The target was a DUF718 domain-containing protein from Alphaproteobacteria.

Target sequence: MAGFISTVRFLVKEECVDEFIRMHNSPDGINQKGIGIKQYMTQTGDRTFTWIGLFESEDQIAGLRPHLVGELDKIRDLLDEISSEVGLTDPASGPVIWTS

Starting antibody Fv, numbered sequentially along each chain: VH: QVQLVESGPGLVQPSQSLSITCTVSGFPLSKHLIHWVRQSPGKGLEWLGVIFAHGSTDYNAAFISRLSITKDNSKSQVFFKMNSLQPNDTAVYYCDRGRSSKDKAAYWGQGTLVTVSA VL: DVLMTQSPLSLPVSLGDQASISCRSSQTVPNRLGNYQLEWYLQKPGQSPKLLIYKASNRAYGVPDRFSGSGSGTDFTLKISRVEAEDLGVYYCFQNDPTAFTFGGGTKLEIK

The two are predicted to dock like this:
């Protein structure tokens, strides 16, 4: 049961949307190795995507961060900056305050 | 203005390799993916593979063991190589600029006939 | 593995007839933001394929309005309201999505 959720928003280069989708749907692609969490990648607009990770706790994120950054490194070249202040990624995270 | 032209050997002996160059103009290869498609007698259009704008590739599973697609963005050229040709590989081979979600048109080369002698 | 099956394989018509061509996928065609990733091409003899319809129902640049595409899920249809001589040739559906790029087997539109 998730006690902590993390999200990351991406703006994918227009020419790279298909490649981004392919990488998340390939057996040898991004986020395919099991690390003990449930993950989602969702498309929210033509070039906008959100990663969602379900964690037991904030401590679990800290332990997994080197792996998660390593997976992100594989796609950095496919991304546009969201803005000069935000950069390539727009993370948000927090404790779960309600579940059904 | 957008143009793709395939250049291939015409005739190939059995068991030899096929090399085709797709030369493009009117757009940068760094911004567009390129598909390879063939058409042989008794079959329709057959998708063979793609090279994406950033340079990764994907192949039809039936061809993955003998097909390689590479490119040189600075020369505006895509290179198609297929090994171990047999007579049933005789076909017209096309390169085409893949349609992105915003494109309202598709752009295909005229194709090049490759004949594998019996 | 996605299989795109077209029917009929051959469609004989008289000029002025309505024509209807079917494309069926073995798996649900990807729908991205409300758009099915399904295209239709026409290949005339001696020519490269030309795009007619993209995202299942949108006419490509320069395509006359007598061509229309429809469908959802696994079943898609191309209709020609009034066949003209320039419409003769072979029609292909194509799944245009990075999870599976695949052509249908083709439908030949020809004169009775």
């Amino acid at each position: 049961m998730a006690g902590f959720i993390s999200t990351v928003r991406f703006l994918v280069k227009e020419e790279c949307v298909d490649e981004f989708i392919r990488m998340h749907n390939s057996p040898d692609g991004i986020n395919q190795k099991g690390i003990g969490i449930k993950q989602y990648m969702t498309q929210t607009g033509d070039r906008t995507f959100t990663w969602i990770g379900l964690f037991e706790s904030e401590d679990q994120i800290a332990g997994l961060r080197p792996h998660l950054v390593g997976e992100l490194d594989k796609i950095r070249d496919l991304l546009d900056e969201i803005s000069s202040e935000v950069g390539l990624t727009d993370p948000a995270s927090g404790p779960v305050i309600w579940t059904s | 203005q957008v143009q793709l032209v395939e250049s291939g050997p015409g005739l190939v002996q059995p068991s030899q390799s096929l090399s085709i160059t797709c030369t493009v103009s009117g757009f940068p290869l760094s911004k567009h993916l390129i598909h390879w498609v063939r058409q042989s007698p008794g079959k329709g259009l057959e998708w063979l593979g793609v090279i994406f704008a950033h340079g990764s590739t994907d192949y039809n599973a039936a061809f993955i063991s003998r097909l390689s697609i590479t490119k040189d963005n600075s020369k505006s050229q895509v290179f198609f190589k297929m090994n171990s040709l047999q007579p049933n590989d005789t076909a017209v081979y096309y390169c085409d600029r893949g349609r992105s979600s915003k494109d309202k048109a598709a752009y295909w080369g005229q194709g090049t006939l490759v004949t594998v002698s019996a | 593995d996605v299989l795109m099956t077209q029917s009929p394989l051959s469609l004989p018509v008289s000029l002025g007839d309505q024509a209807s061509i079917s494309c069926r996928s073995s798996q649900t065609v990807p729908n991205r933001l409300g758009n099915y990733q399904l295209e239709w091409y026409l290949q005339k003899p001696g020519q490269s394929p030309k795009l007619l319809i993209y995202k299942a129902s949108n006419r490509a640049y320069g395509v006359p309005d007598r061509f229309s595409g429809s469908g959802s899920g696994t079943d898609f249809t191309l209709k020609i309201s009034r066949v003209e001589a320039e419409d003769l040739g072979v029609y292909y559906c194509f799944q245009n999505d990075p999870t599976a790029f695949t052509f249908g087997g083709g439908t030949k539109l020809e004169i009775k």

All structures and binding effects described here were computed rather than measured, and they may be mistaken.

## VH F52I with VL L33V

The variant VH F52I/VL L33V was predicted to impair binding severely. In the starting design, VH F52 in CDR-H2 lay against the target's helical residues D18, E19 and R22, while VL L33 in CDR-L1 met target Q43 and G45. The variant could not be placed reliably, so the loss could not be traced to either replacement. The starting design remained the incumbent, the best design so far.

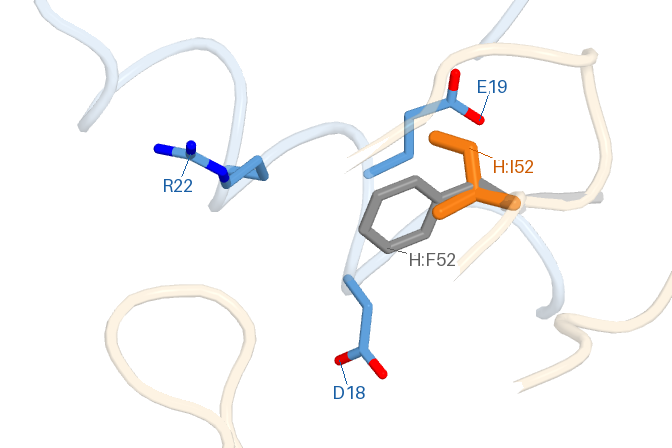
VH F52I, laid onto the earlier design's pose, beside target D18, E19 and R22, with the old side chain gray, the new one orange and target residues blue. Here and below, any dashes link polar atoms that lie close in one sampled model; a bond that most other predictions lack is treated as absent in the text.

## VH H54K/D58A

VH H54K/D58A, both in CDR-H2, was predicted to improve binding and became the incumbent. Like the histidine, VH K54 contacted target D77 and L78 and hydrogen-bonded to E19 through its backbone, but it also lay against C16 and E19. A positive charge plausibly suited this acidic patch, despite target K13 nearby. VH A58 gave up a salt bridge to target R22 while staying in contact, and the backbone of VL P98 gained a hydrogen bond to that arginine. The two replacements' contributions were not separated.

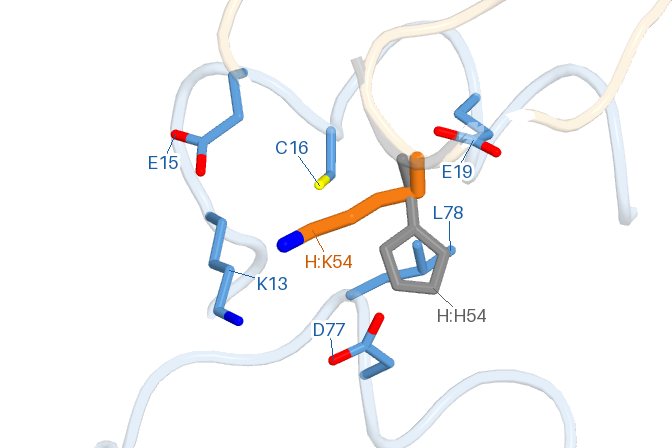
VH H54K among target K13, E15, C16, E19, D77 and L78.

## VH S56F

On its own, VH S56F was predicted to improve binding. The serine in CDR-H2 had touched only target E19. Phenylalanine lost the side-chain hydrogen bond, kept the backbone one, and extended across target R22, M23, S26, D28 and G29, where a helix gives way to a loop. VH G55 also gained a backbone bond to E19. The newly covered surface probably outweighed the losses, which included the salt bridge from VH K31 to target E15. The replacement was carried forward.

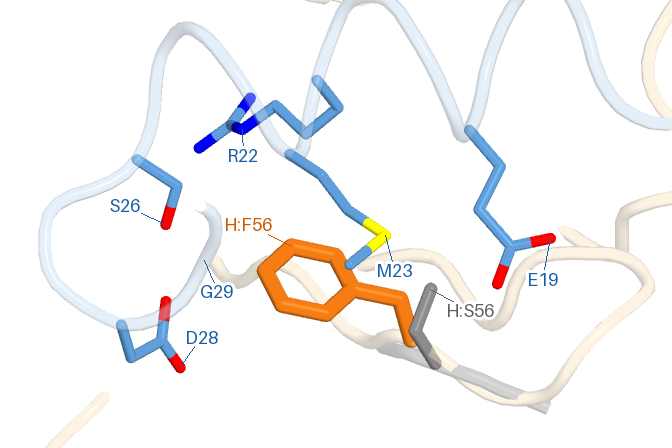
VH S56F with target E19, R22, M23, S26, D28 and G29.

## VH F52W/K54F

Combining VH F52W/K54F was predicted to impair binding greatly, and the incumbent stood. The pair enlarged the ring resting on target D18, E19 and R22 and removed the positive charge beside E19. Crowding or lost electrostatic attraction could have been responsible, but no dependable model of the complex emerged to distinguish them.

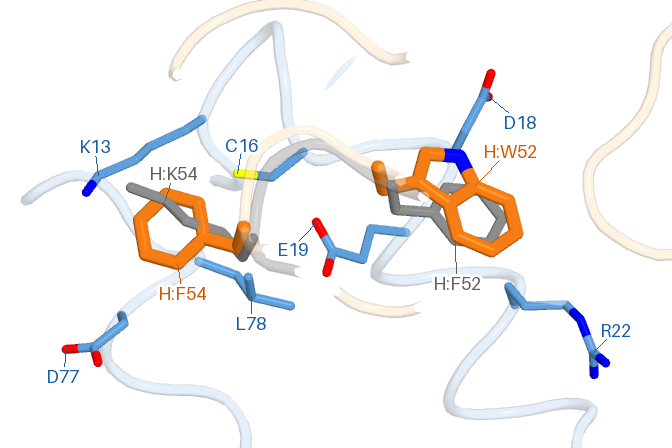
VH F52W/K54F near target C16, D18, E19, R22 and L78.

## VH K31L/F52L

For VH K31L/F52L, the prediction was again a large impairment of binding, and the pair was discarded. VH L31 in CDR-H1 still touched target E15, though without a complementary charge. VH L52 retained target E19 and R22 but no longer reached D18. Either change may have contributed.

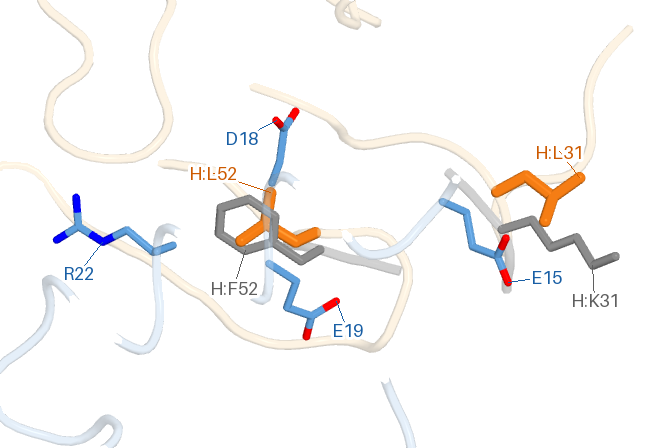
VH K31L/F52L beside target E15, D18, E19 and R22.

## VH F52M/F56Y

VH F52M/F56Y was predicted to impair binding markedly and was not retained. Methionine touched the same target residues as VH F52. VH Y56 kept target E19, R22 and M23 but withdrew from S26, D28 and G29, perhaps because its hydroxyl fitted poorly against the loop. The bond from VH G55 to target E19 also disappeared, as did the contact of VL L33 with target D46.

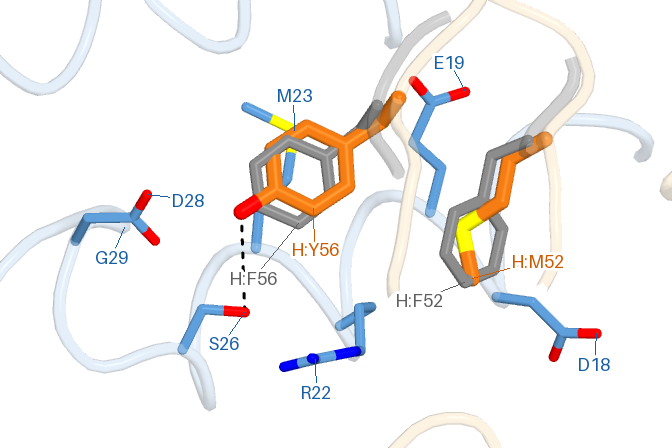
VH F52M/F56Y with target D18, E19, R22, M23, S26, D28 and G29.

## VH F52I

Introduced alone, VH F52I was predicted to impair binding severely, leaving the incumbent in place. The variant's position on the target was uncertain, but this time the effect belonged to a single replacement. Hydrophobicity was evidently insufficient here. A flat phenyl ring probably fitted against target D18, E19 and R22 in a way that branched isoleucine could not.

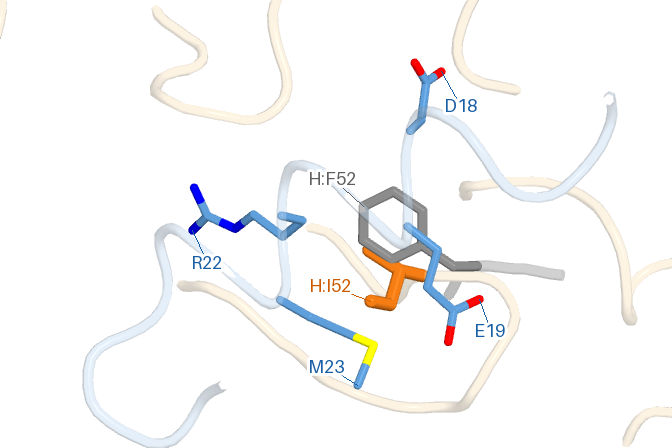
VH F52I near target D18, E19, R22 and M23.

## VH A53K/F56W

With VH A53K/F56W, binding was predicted to be much impaired, and neither replacement was kept. In the incumbent, the backbones of both CDR-H2 residues hydrogen-bonded to target E19. Larger side chains may have disturbed that close approach, although the modelled complex was too uncertain to show it.

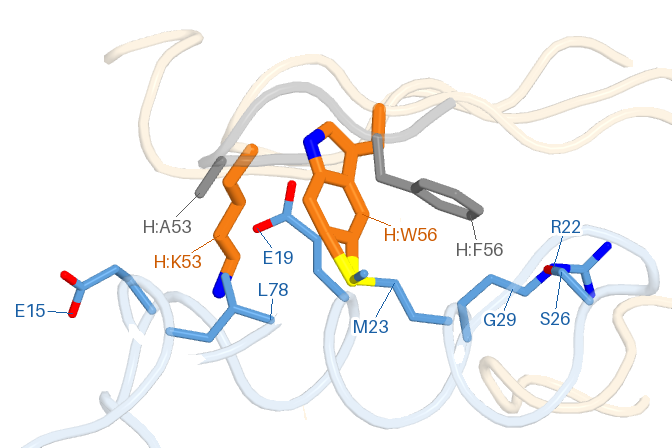
VH A53K/F56W near target E15, E19, R22, M23, S26 and G29.

## VH L33F

The CDR-H1 replacement VH L33F was predicted to leave binding essentially unchanged. Leucine and phenylalanine both contacted target D18, so the ring appeared to be accommodated without finding a new partner. The incumbent kept its leucine.

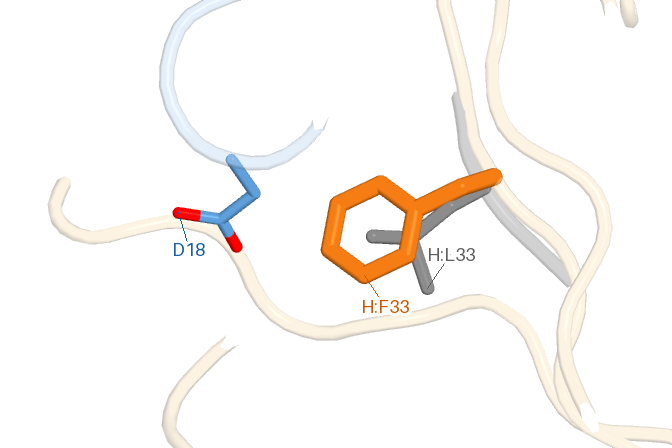
VH L33F beside target D18.

## VH K54P

VH K54P was predicted to impair binding sharply and was dropped. The lysine had contacted target C16, E19 and L78, whereas proline retained only C16. Proline has no amide hydrogen to donate, and the backbone bond to E19 vanished along with those from VH G55 and F56, suggesting a distortion of the CDR-H2 tip. VH F56 also lost target R22. A restored salt bridge between VH K31 and target E15 did not compensate.

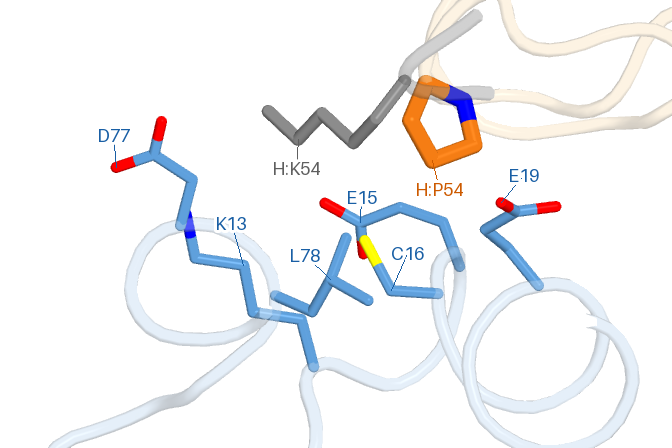
VH K54P among target K13, E15, C16, E19, D77 and L78.

## VH K54R/S101N

The pair VH K54R/S101N was predicted to improve binding, and both replacements entered the incumbent. VH R54 preserved the lysine's contacts and backbone bond and added salt bridges to target E15 and D77, although it remained close to K13. Its broad guanidinium group was well suited to engaging neighbouring carboxylates. In CDR-H3, VH N101 just grazed target D46, where serine had made no consistent contact. The contacts pointed to arginine as the likelier contributor, but it was not tested alone.

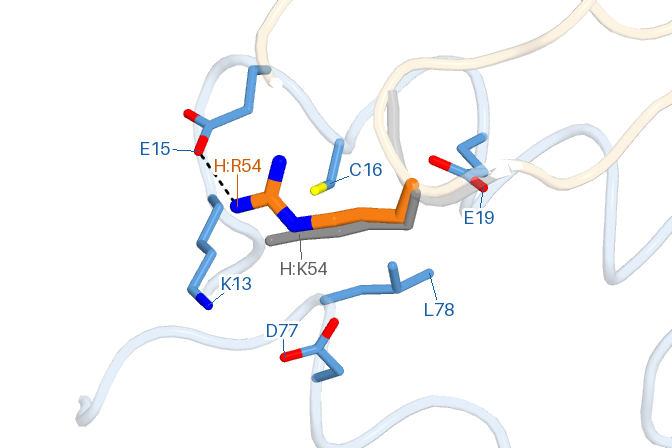
VH K54R among target K13, E15, C16, E19, D77 and L78.

## VH A53L with VL P98I

VH A53L/VL P98I was predicted to impair binding heavily and was set aside. VH A53 had rested against target E15. VL P98 in CDR-L3 had contacted target D18, I21 and R22, with a backbone bond to the arginine. Added bulk or the loss of proline's rigidity might have spoiled the fit, but without a trustworthy placement the cause stayed unresolved.

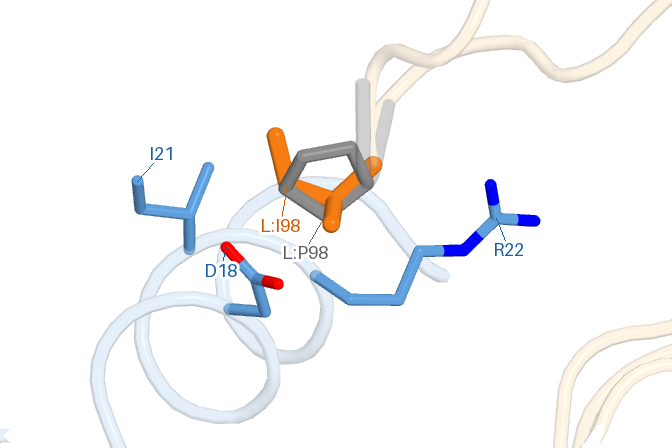
VL P98I near target D18, I21 and R22.

## VH F52W/R54G

A large impairment of binding was predicted for VH F52W/R54G, so the incumbent was unchanged. Tryptophan still touched target D18, E19 and R22. Glycine kept the backbone bond to E19 but lost all of the arginine's side-chain interactions, including the salt bridges to target E15 and D77. VH A53 and A58 also parted from target E15 and R22, respectively. These losses offered a plausible explanation without excluding a cost from tryptophan.

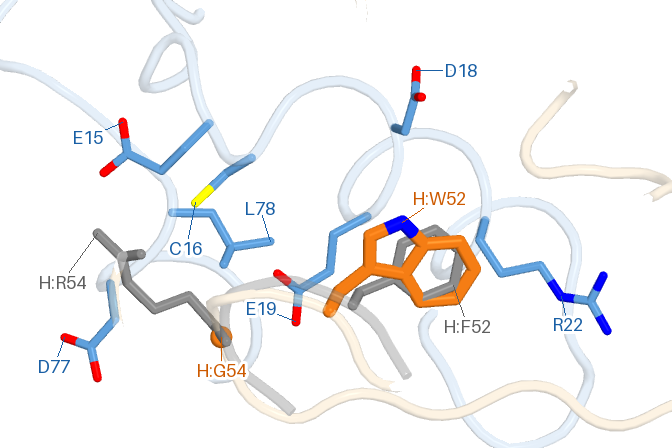
VH F52W/R54G with target E15, C16, D18, E19, R22, D77 and L78.

## VH F56W with VL R32K

The variant VH F56W/VL R32K was predicted to impair binding, though less drastically, and was not adopted. VH W56 held target E19, M23, D28 and G29 but lost R22 and S26, so the larger ring brought no wider coverage. In CDR-L1, VL R32 had lain against target I21, whereas lysine only brushed D18, I21 and Q43. Both sites appeared to fit less closely.

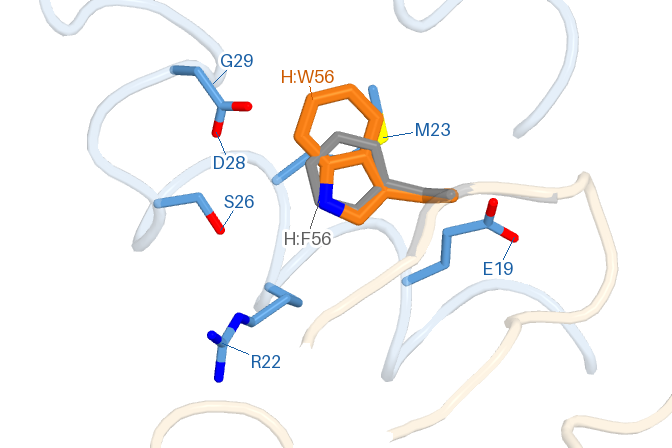
VH F56W with target E19, R22, M23, S26, D28 and G29.

## VH A53F/F56W

Together, VH A53F/F56W were predicted to impair binding greatly, and the incumbent remained. VH F53 added target C16 to its contact with E15, but VH W56 lost target G29 and E19, including the backbone bond. VH R54 left target E15 and C16, forming a salt bridge to E19 and a hydrogen bond to the backbone of target K74. The extra bulk seemed to have rearranged CDR-H2 unfavourably despite these new contacts.

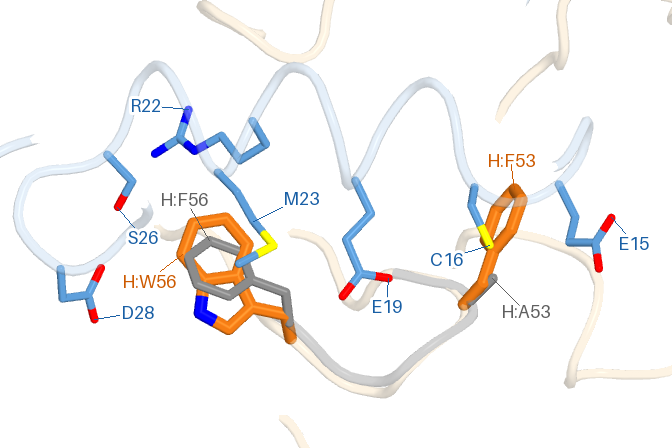
VH A53F/F56W with target E15, C16, E19, R22, M23, S26 and D28.

## VH F52I with VL L33F

VH F52I/VL L33F was predicted to impair binding substantially and went no further. VH I52 failed to reach target D18, and VH K31, A53 and R54 all lost interactions with target E15. VL F33 shifted from target G45 and D46 to Q43, T44 and G45, while VL R32 gained a hydrogen bond to Q43. Because VH F52I alone had already been so costly, the result said little about VL L33F.

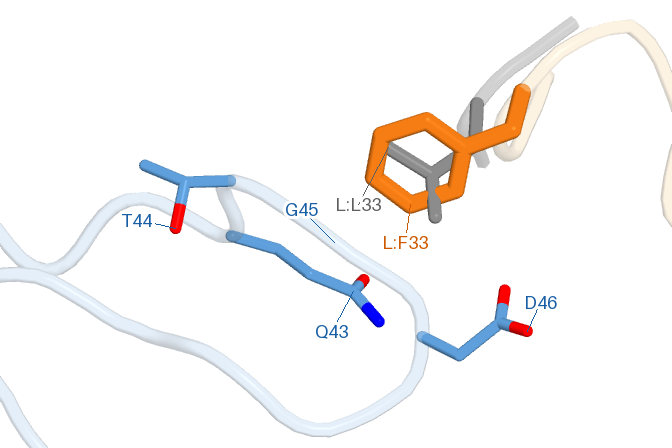
VL L33F beside target Q43, T44, G45 and D46.

## VH G55E/A58L

Binding was predicted to be strongly impaired by VH G55E/A58L, and the pair was rejected.

VH E55 lost the glycine's backbone bond to target E19 and only skimmed that residue, possibly through charge repulsion or an altered turn. VH L58 still met target R22. Elsewhere, VH A53 lost target E15 and VH F56 lost S26 and D28, consistent with a displaced CDR-H2, although neither replacement was isolated.

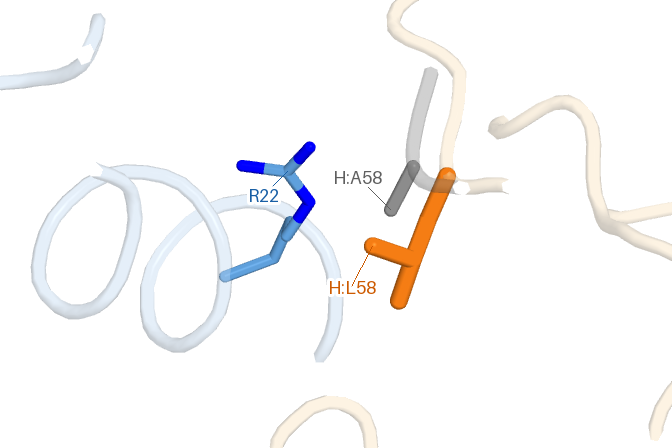
VH A58L beside target R22.

## VH S30K/K102D

VH S30K/K102D was predicted to make little difference to binding, and the incumbent was retained. VH S30 in CDR-H1 had only just reached target E15, and VH K102 in CDR-H3 had touched target E14. Neither new residue made a persistent contact. The tolerance of a charge reversal suggested that the E14 contact was peripheral.

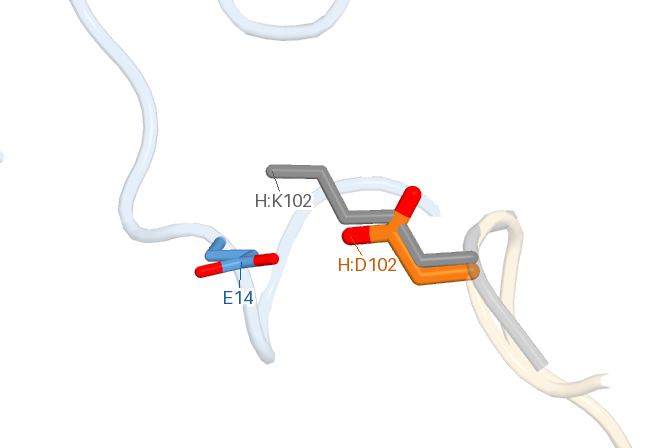
VH K102D near target E14.

## What the target asks of a binder

The best design carried VH H54R/S56F/D58A/S101N, with VL unchanged. It was predicted to bind far better than the starting design, and its interface was modelled with confidence.

Final sequence: VH: QVQLVESGPGLVQPSQSLSITCTVSGFPLSKHLIHWVRQSPGKGLEWLGVIFARGFTAYNAAFISRLSITKDNSKSQVFFKMNSLQPNDTAVYYCDRGRSNKDKAAYWGQGTLVTVSA VL: DVLMTQSPLSLPVSLGDQASISCRSSQTVPNRLGNYQLEWYLQKPGQSPKLLIYKASNRAYGVPDRFSGSGSGTDFTLKISRVEAEDLGVYYCFQNDPTAFTFGGGTKLEIK

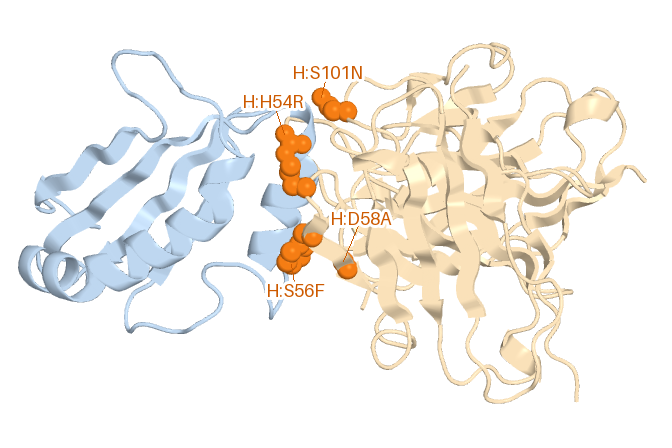
The final complex, with the target pale blue, the binder pale orange and the side chains that differ from the start shown as orange spheres.

The predictions favoured an interface centred on CDR-H2 and the target's helical face around E15, D18, E19 and R22. They supported phenylalanine at VH 52, against D18, E19 and R22, and at VH 56, reaching past M23 to S26, D28 and G29. Every variant that replaced either ring fared worse, although only VH F52I was isolated. At VH 54 they favoured a long, positive side chain, with the best design's arginine bridging target E15 and D77. The backbone from VH 54 to 56 appeared to need its hydrogen bonds to target E19, and small residues at VH 53, 55 and 58 were preferred, on the evidence of paired replacements.

Around this core, VL P98 and T99 held target R22 through backbone bonds, while VL R32 and L33 covered target I21, G45 and D46, though none was varied alone. VH 30, 33 and 102 appeared permissive. The predictions argued against proline at VH 54 and isoleucine at VH 52 and, less directly, against other substitutes for the two phenylalanines, added bulk at VH 53, and an acidic residue at VH 55 facing target E19.